# Substitutions in a nanobody against a p2 response regulator binding domain-containing protein

The target was a p2 response regulator binding domain-containing protein from *Desulfosporosinus lacus*.

Target sequence: MMLKQAKNMEREYCITIHFEESGEADNEKALLLLYCMMKFADIIHYYPTDLVSDKECARIIKEEGFRIQFKTRYEPYELRAFFSKKCSFDIDVGI

Starting nanobody, numbered sequentially along the chain: QVQLQESGGGLVQAGGSLRLSCAASGNILRIILMGWYRQAPGKEREFVASILLTGSTDYADSVKGRFTISRDNAKNTVYLQMNSLKPEDTAVYYCAVDALLRGTRFKVYQYWGQGTQVTVSS

This is the structural model for those sequences.
Amino acid sequence: MMLKQAKNMEREYCITIHFEESGEADNEKALLLLYCMMKFADIIHYYPTDLVSDKECARIIKEEGFRIQFKTRYEPYELRAFFSKKCSFDIDVGI
Amino acid sequence: QVQLQESGGGLVQAGGSLRLSCAASGNILRIILMGWYRQAPGKEREFVASILLTGSTDYADSVKGRFTISRDNAKNTVYLQMNSLKPEDTAVYYCAVDALLRGTRFKVYQYWGQGTQVTVSS
Repeated sequence: MMLKQAKNMEREYCITIHFEESGEADNEKALLLLYCMMKFADIIHYYPTDLVSDKECARIIKEEGFRIQFKTRYEPYELRAFFSKKCSFDIDVGI
Repeated sequence: QVQLQESGGGLVQAGGSLRLSCAASGNILRIILMGWYRQAPGKEREFVASILLTGSTDYADSVKGRFTISRDNAKNTVYLQMNSLKPEDTAVYYCAVDALLRGTRFKVYQYWGQGTQVTVSS
């Protein structure tokens, strides 16, 4: 019983994502990342918040990274596997 | 809040072609994923093809090489070009979209069309 409870407990994370420089604009990469993450996480906050803006949002993400605050039941090692897996980008994670 | 209008279905002989269209309208900020599914009588709905906002595509094995999905982001419209049609392609074809709506927090909603009949005769 206690093990099952702990297994279902949600944890809160704050990470900064740095996308690889090739490929789509960073605001589009961020949008797709959130789309994938919402399937297993509750997205609390993210910065920059205007992901539809082509130039300003993509510039901020490239210079400062994409910051996300979210809750999930997954452990840190599972999240690192997700962010390190073959997505359309490689990610540096600061958990 | 989002409506999908499918068109282009009909009756066609085996070996023929059809082009399906689906236009999404409503309070849409960005459509992330657009796709086609089909359901034959007595069967479960099955995936046919999908296309991401970036243009990246995915196809069911049964349609690879015969069907081509494309999208027009300016019109929020998805297309399915169906070539070399076979009787087993006979089904109701449904479009579906995963859309981020205006004025919402980051939540993506899935919407379905009413379906369009495709009948392929021998």

All structures and changes in binding described here were computed, and none was measured.

## I32F, T54Y, D98W and F106I

With these four nanobody substitutions, the modelled interface deteriorated sharply. In the starting design, which served as the baseline, I32 and D98 lay against the target's helical Y35, with D98 hydrogen-bonded to it. T54 touched target E24, and F106 in CDR3 rested on target L31, L34, Y35 and Y46. The variant had no reliable pose, but crowding around Y35 and loss of the broad phenyl ring were both plausible causes.

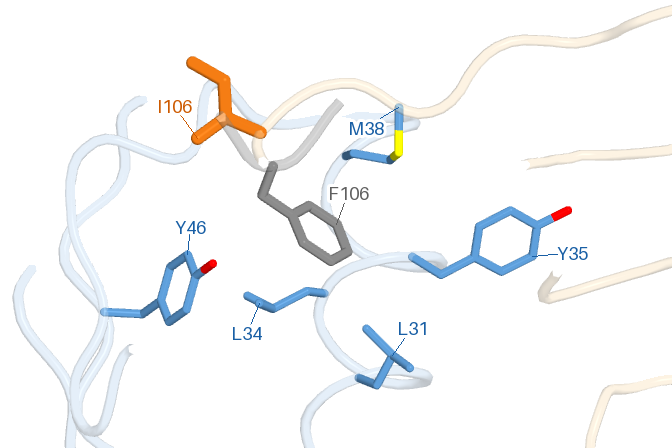
F106I is overlaid on the earlier pose near target L31, L34, Y35, M38 and Y46, with the old side chain gray, the new one orange and target residues blue. Each close-up shows one of several predicted models, with close polar atoms joined by dashes; some don't hold up in repeat predictions, and the text doesn't count them.

## R30F and L53Y

The pairing of R30F in CDR1 with L53Y in CDR2 was disfavored by the calculation. R30 had formed a salt bridge with target E28, while L53 had packed against target L31 and L32. Phenylalanine could not supply that charge pairing, which may explain the result, although the variant's placement was too uncertain to separate the two substitutions.

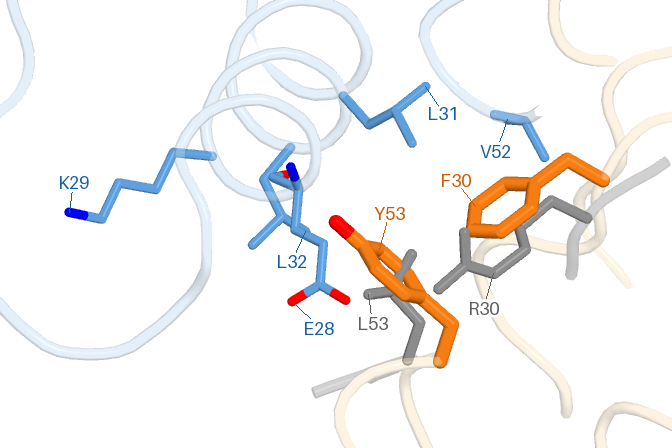
L53Y and R30F are shown with target E28, K29, L31, L32 and V52.

## T54K and F106M

T54K with F106M made the modelled interface much worse. Lysine might have paired with target E24, which T54 had touched, but no dependable pose emerged to support this. Methionine kept position 106 hydrophobic, yet its flexible chain may have been a poor replacement for a flat ring among the target's leucines and tyrosines.

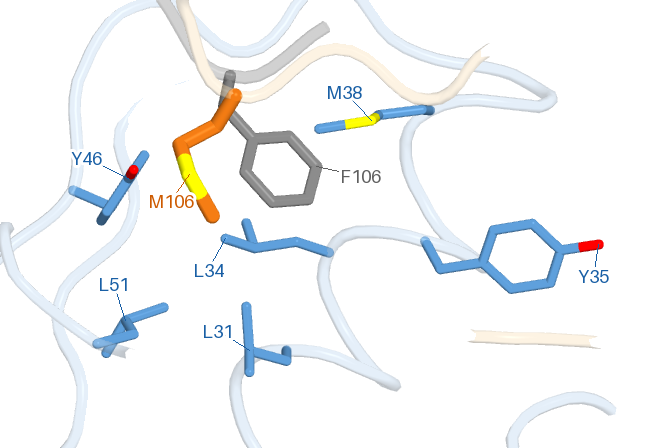
F106M is shown among target L31, L34, Y35, M38, Y46 and L51.

## L29Q and R105G

With L29Q and R105G, the modelled interface improved, and this variant became the baseline. Q29 in CDR1 kept the leucine's contact with target V52 and added a hydrogen bond to target D50. R105 had made no consistent contact, whereas G105 just grazed target Y46. The nanobody's F106 now also reached target M38, and R30 reached V52. Glycine may have let CDR3 settle closer, though the new hydrogen bond could equally have contributed.

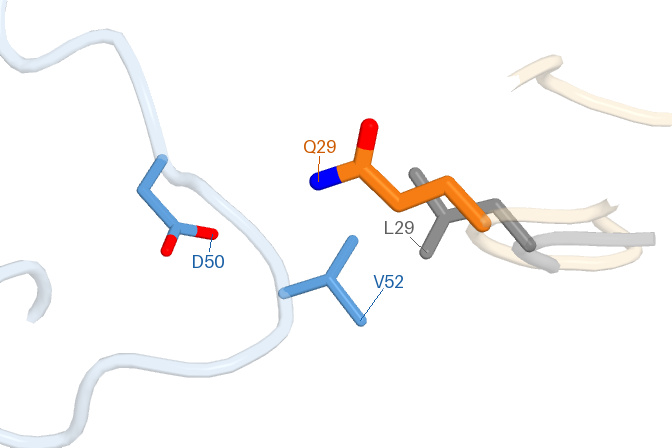
L29Q is shown beside target D50 and V52.

## Q29S, I32L, D98E and F106L

The calculation disfavored the combination of Q29S, I32L, D98E and F106L. The shorter S29 lost the hydrogen bond to target D50 and only brushed V52. The nanobody's new L32 stayed on target Y35 but left L31, and E98 preserved the hydrogen bond to Y35. L106 retained target L34, M38 and Y46 while losing L31 and Y35.

Elsewhere, the nanobody's R30 traded its salt bridge with target E28 for one with D54 and hydrogen-bonded to the V52 backbone. Nanobody L53 came away from target L31 and L32, although T54 picked up the latter. The new contacts apparently did not make up for thinner packing on the helix.

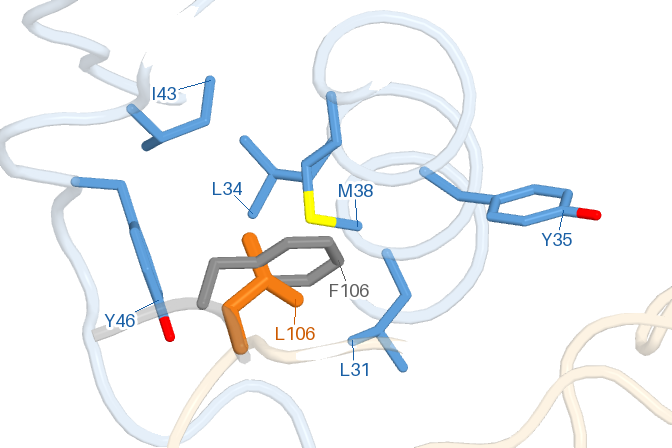
F106L is shown with target L31, L34, Y35, M38, I43 and Y46.

## I32R, L53V, T54N and L100F

A large deterioration of the modelled interface followed I32R, L53V, T54N and L100F. In the baseline, I32 had packed on target L31 and Y35, L53 on E28, L31 and L32, and T54 on E24, while L100 skimmed L31 and V52. The variant could not be placed reliably. A charge at position 32 and a shorter side chain at 53 may both have suited this largely hydrophobic surface poorly.

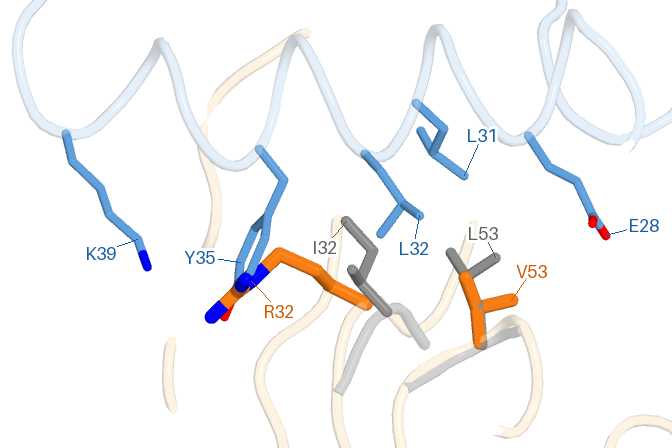
L53V and I32R are overlaid on the earlier pose with target E28, L31, L32, Y35 and K39.

## L53F and Q110K

L53F together with Q110K was favored by the calculation, and both were carried forward. F53 met the same target residues as the leucine, E28, L31 and L32, while the neighboring T54 lost its contact with target E24. Position 110 in CDR3 made no steady contact before or after. Fuller coverage of the helix by the ring was therefore the likelier explanation, though the substitutions were not tested separately.

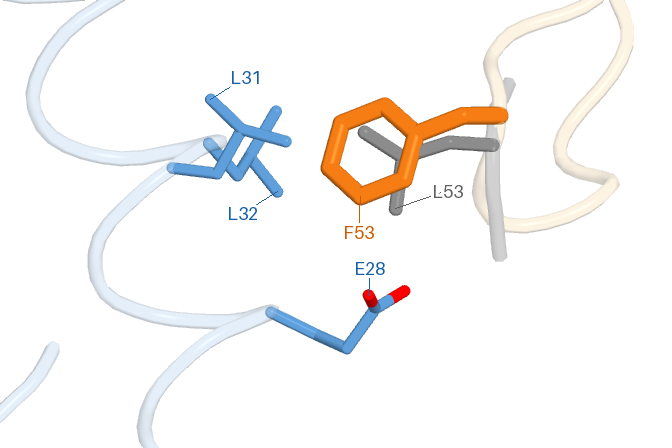
L53F is shown against target E28, L31 and L32.

## Q29L, F53Y, R102P and K107R

Q29L, F53Y, R102P and K107R improved the modelled interface, giving a new baseline. Y53 kept the ring's packing and added hydrogen bonding to the target backbone at E28 and L32. The nanobody's L33 gained contact with target Y35, and T54 regained E24. Q29, which by then only packed on target V52, reverted to a leucine that lightly touched target V52 and S53. Neither CDR3 position, 102 or 107, engaged the target steadily in either form.

The tyrosine hydroxyl offered the most direct explanation, without being isolated. Its acceptance here also suggested that R30F had been the liability in the earlier pairing with L53Y.

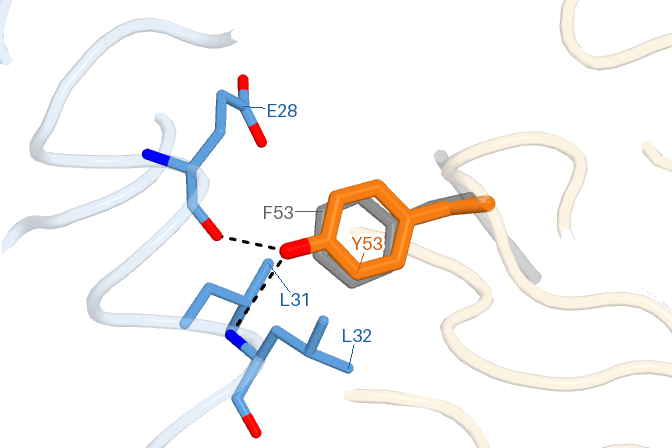
F53Y is shown with target E28, L31 and L32.

## L33R, Y53L, F106L and V108G

The set L33R, Y53L, F106L and V108G was strongly disfavored by the calculation. L33, F106 and V108 had all packed on target Y35, the last two also on M38, and leucine at 53 could not reproduce the tyrosine's hydrogen bonding. No trustworthy pose was found, probably because so much nonpolar surface had been removed at once.

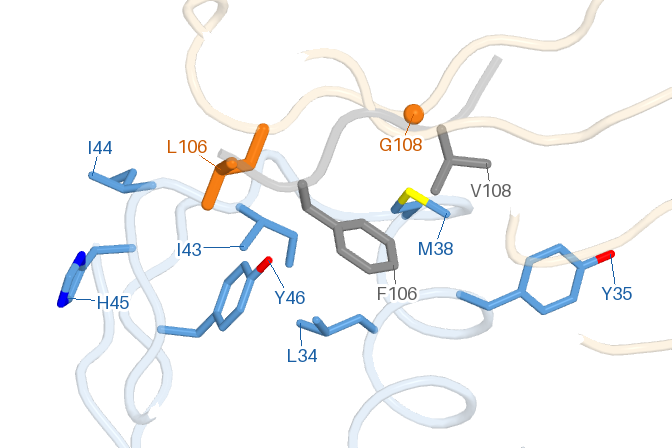
F106L and V108G are shown near target L34, Y35, M38, I43, I44, H45 and Y46.

## L29E and F106N

After L29E and F106N, the modelled interface deteriorated markedly. L29 had been peripheral, but F106 had spanned target L31, L34, Y35, M38 and Y46. A small polar amide on that hydrophobic patch was the more obvious suspect. Glutamate near target D50 might also have been repelled, and the uncertain pose left both possibilities open.

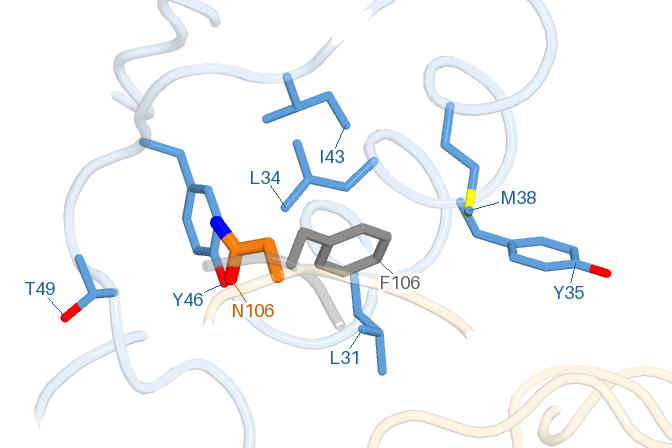
F106N is overlaid on the earlier pose among target L31, L34, Y35, M38, I43, Y46 and T49.

## L52I, T54N, D98N and F106I

The calculation heavily disfavored L52I, T54N, D98N and F106I, conservative as they looked. The nanobody's L52 in CDR2 had packed on target L32 and Y35, T54 on E24, and D98 had hydrogen-bonded to Y35. The variant gave no credible pose. Altered branching at 52 or a weaker hydrogen-bond acceptor at 98 could have mattered, but the missing ring at 106 was a feature shared with several earlier losses.

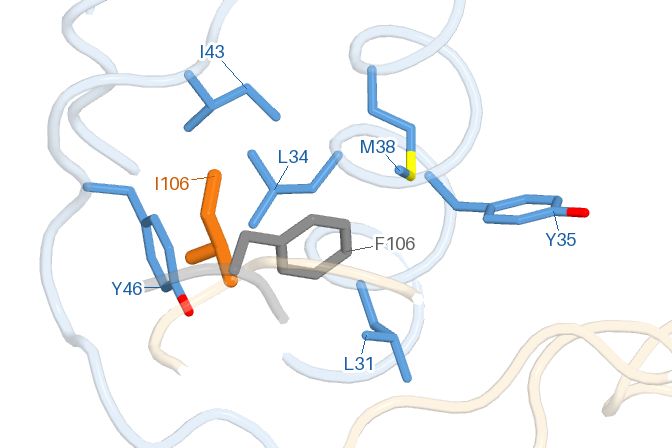
F106I is overlaid on the earlier pose with target L31, L34, Y35, M38, I43 and Y46.

## I32Y, Y53N, L100M and F106S

With I32Y, Y53N, L100M and F106S, the modelled interface was far poorer. The aromatic residues covering the target helix at 53 and 106 both became small and polar, which plausibly accounted for the lack of a convincing pose. Little could be concluded about enlarging I32 beside target Y35, or about changing L100 at its marginal contact with L31 and V52.

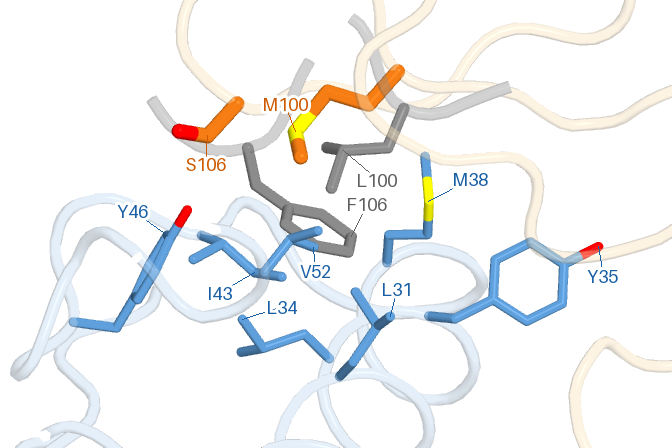
F106S and L100M are overlaid on the earlier pose near target L31, L34, Y35, M38, I43, Y46 and V52.

## L52R, Y53K, T54I and L100I

L52R, Y53K, T54I and L100I were disfavored by a wide margin in the calculation. The nanobody's L52 and Y53 had together covered target L31, L32 and Y35, with T54 on E24. Positive charges might have seemed suitable near the target's glutamates, but they replaced side chains lying on a mostly nonpolar surface. Without a reliable pose, that explanation remained tentative.

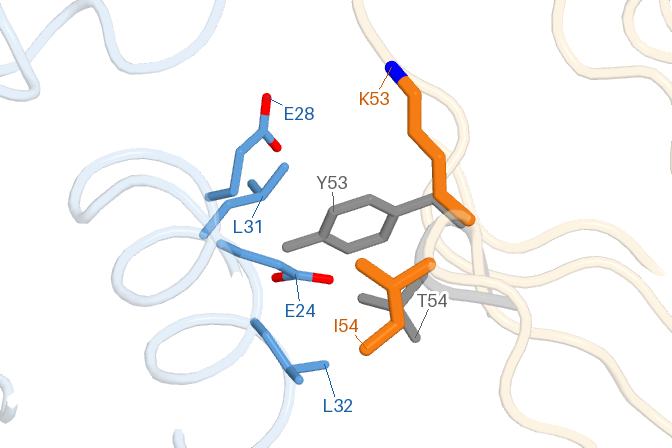
Y53K and T54I are overlaid on the earlier pose beside target E24, E28, L31 and L32.

## Y53K and F106V

Combining Y53K with F106V caused the modelled interface to deteriorate steeply. K53 formed salt bridges with target E24 and E28, but gave up the tyrosine's packing and backbone hydrogen bonding. Nanobody L52 lost target L32 and Y35, and T54 lost E24. V106 kept target L31, M38 and Y46 but no longer reached L34 or Y35, although the nanobody's L100 packed more closely on L31. Charge pairing apparently could not compensate for the packing lost at both sites.

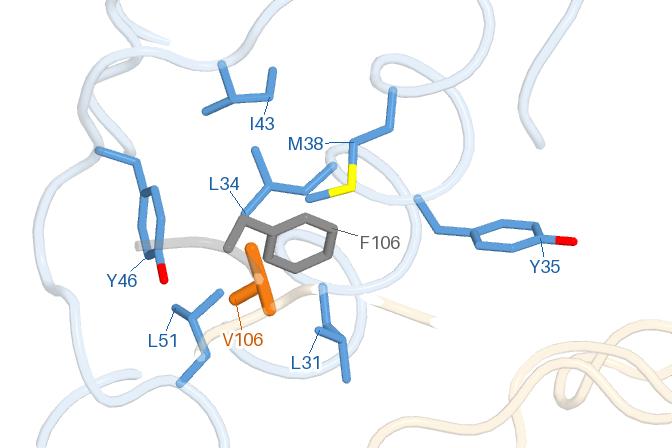
F106V is shown among target L31, L34, Y35, M38, I43, Y46 and L51.

## Y53D and G105S

The calculation strongly disfavored Y53D with G105S. Aspartate removed the ring and put a negative charge near target E28. In the baseline, the backbone of G105 had hydrogen-bonded to target Y46, an arrangement that even a small side chain might disturb. The variant's pose was unreliable, and either change could have been responsible.

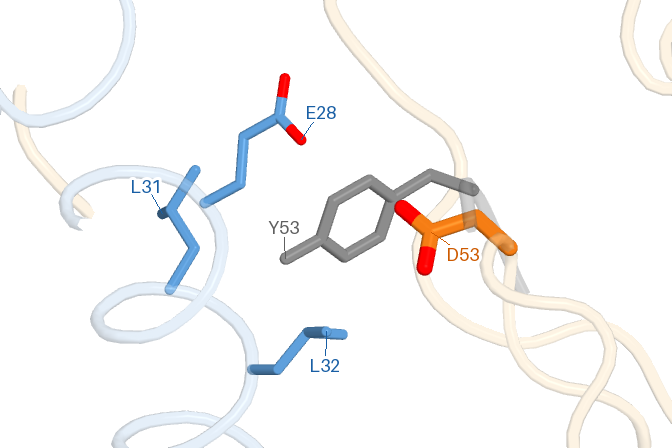
Y53D is shown near target E28, L31 and L32.

## Y53N and T54Y

Y53N and T54Y left the modelled interface substantially worse. In effect, the tyrosine moved one place along CDR2, from its seat on target E28, L31 and L32 to the position touching E24. No dependable pose resulted, suggesting that a neighboring ring could not stand in for the one at 53.

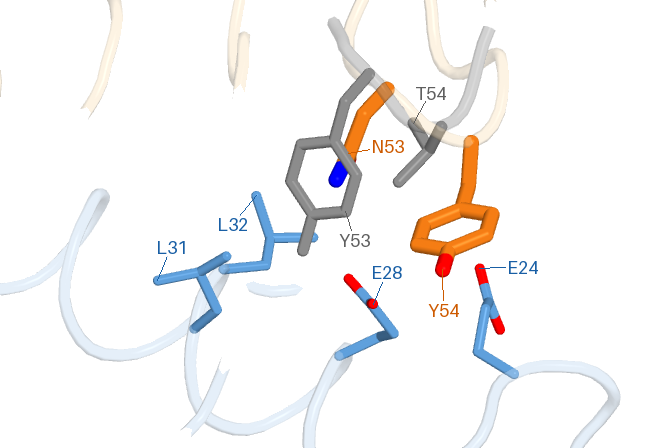
Y53N and T54Y are shown with target E24, E28, L31 and L32.

## The final design and what the target favors

The best design was the variant made with Q29L, F53Y, R102P and K107R. It differed from the start by L53Y, R102P, R105G, K107R and Q110K, and the calculation favored it by a large margin, with a confidently predicted interface.

Final sequence: QVQLQESGGGLVQAGGSLRLSCAASGNILRIILMGWYRQAPGKEREFVASILYTGSTDYADSVKGRFTISRDNAKNTVYLQMNSLKPEDTAVYYCAVDALLPGTGFRVYKYWGQGTQVTVSS

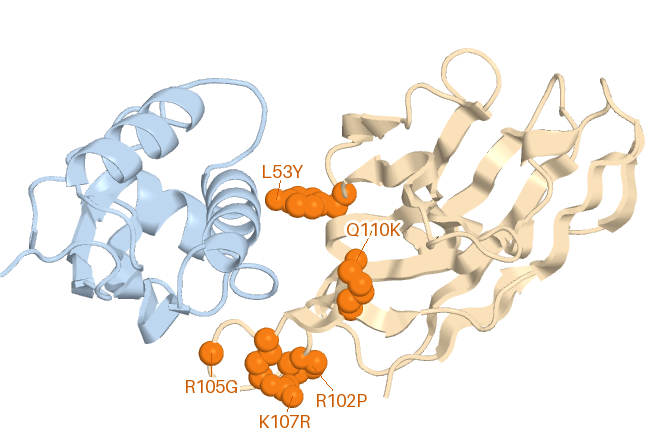
The final complex is shown with the target pale blue, the nanobody pale orange and side chains that differ from the start as orange spheres.

The predictions favored broad hydrophobic coverage of the target helix from L31 to M38, anchored by two nanobody rings. At 106 they favored phenylalanine, reaching across to target Y46. Every variant that replaced it lost ground, though each also carried other substitutions. At 53 they favored an aromatic residue, ideally tyrosine, which both packed and hydrogen-bonded to the helix backbone.

Around target Y35, the favored design kept aliphatic side chains at nanobody positions 32, 33, 52 and 108, with D98 as a hydrogen-bond partner. R30 paired with target E28, T54 touched E24, and the backbone of G105 bonded to Y46. Position 29 accepted either leucine or glutamine.

The calculations argued against small or charged residues at 53 and 106, against adding charge to the nonpolar contacts around target Y35, and against trading packing for salt bridges.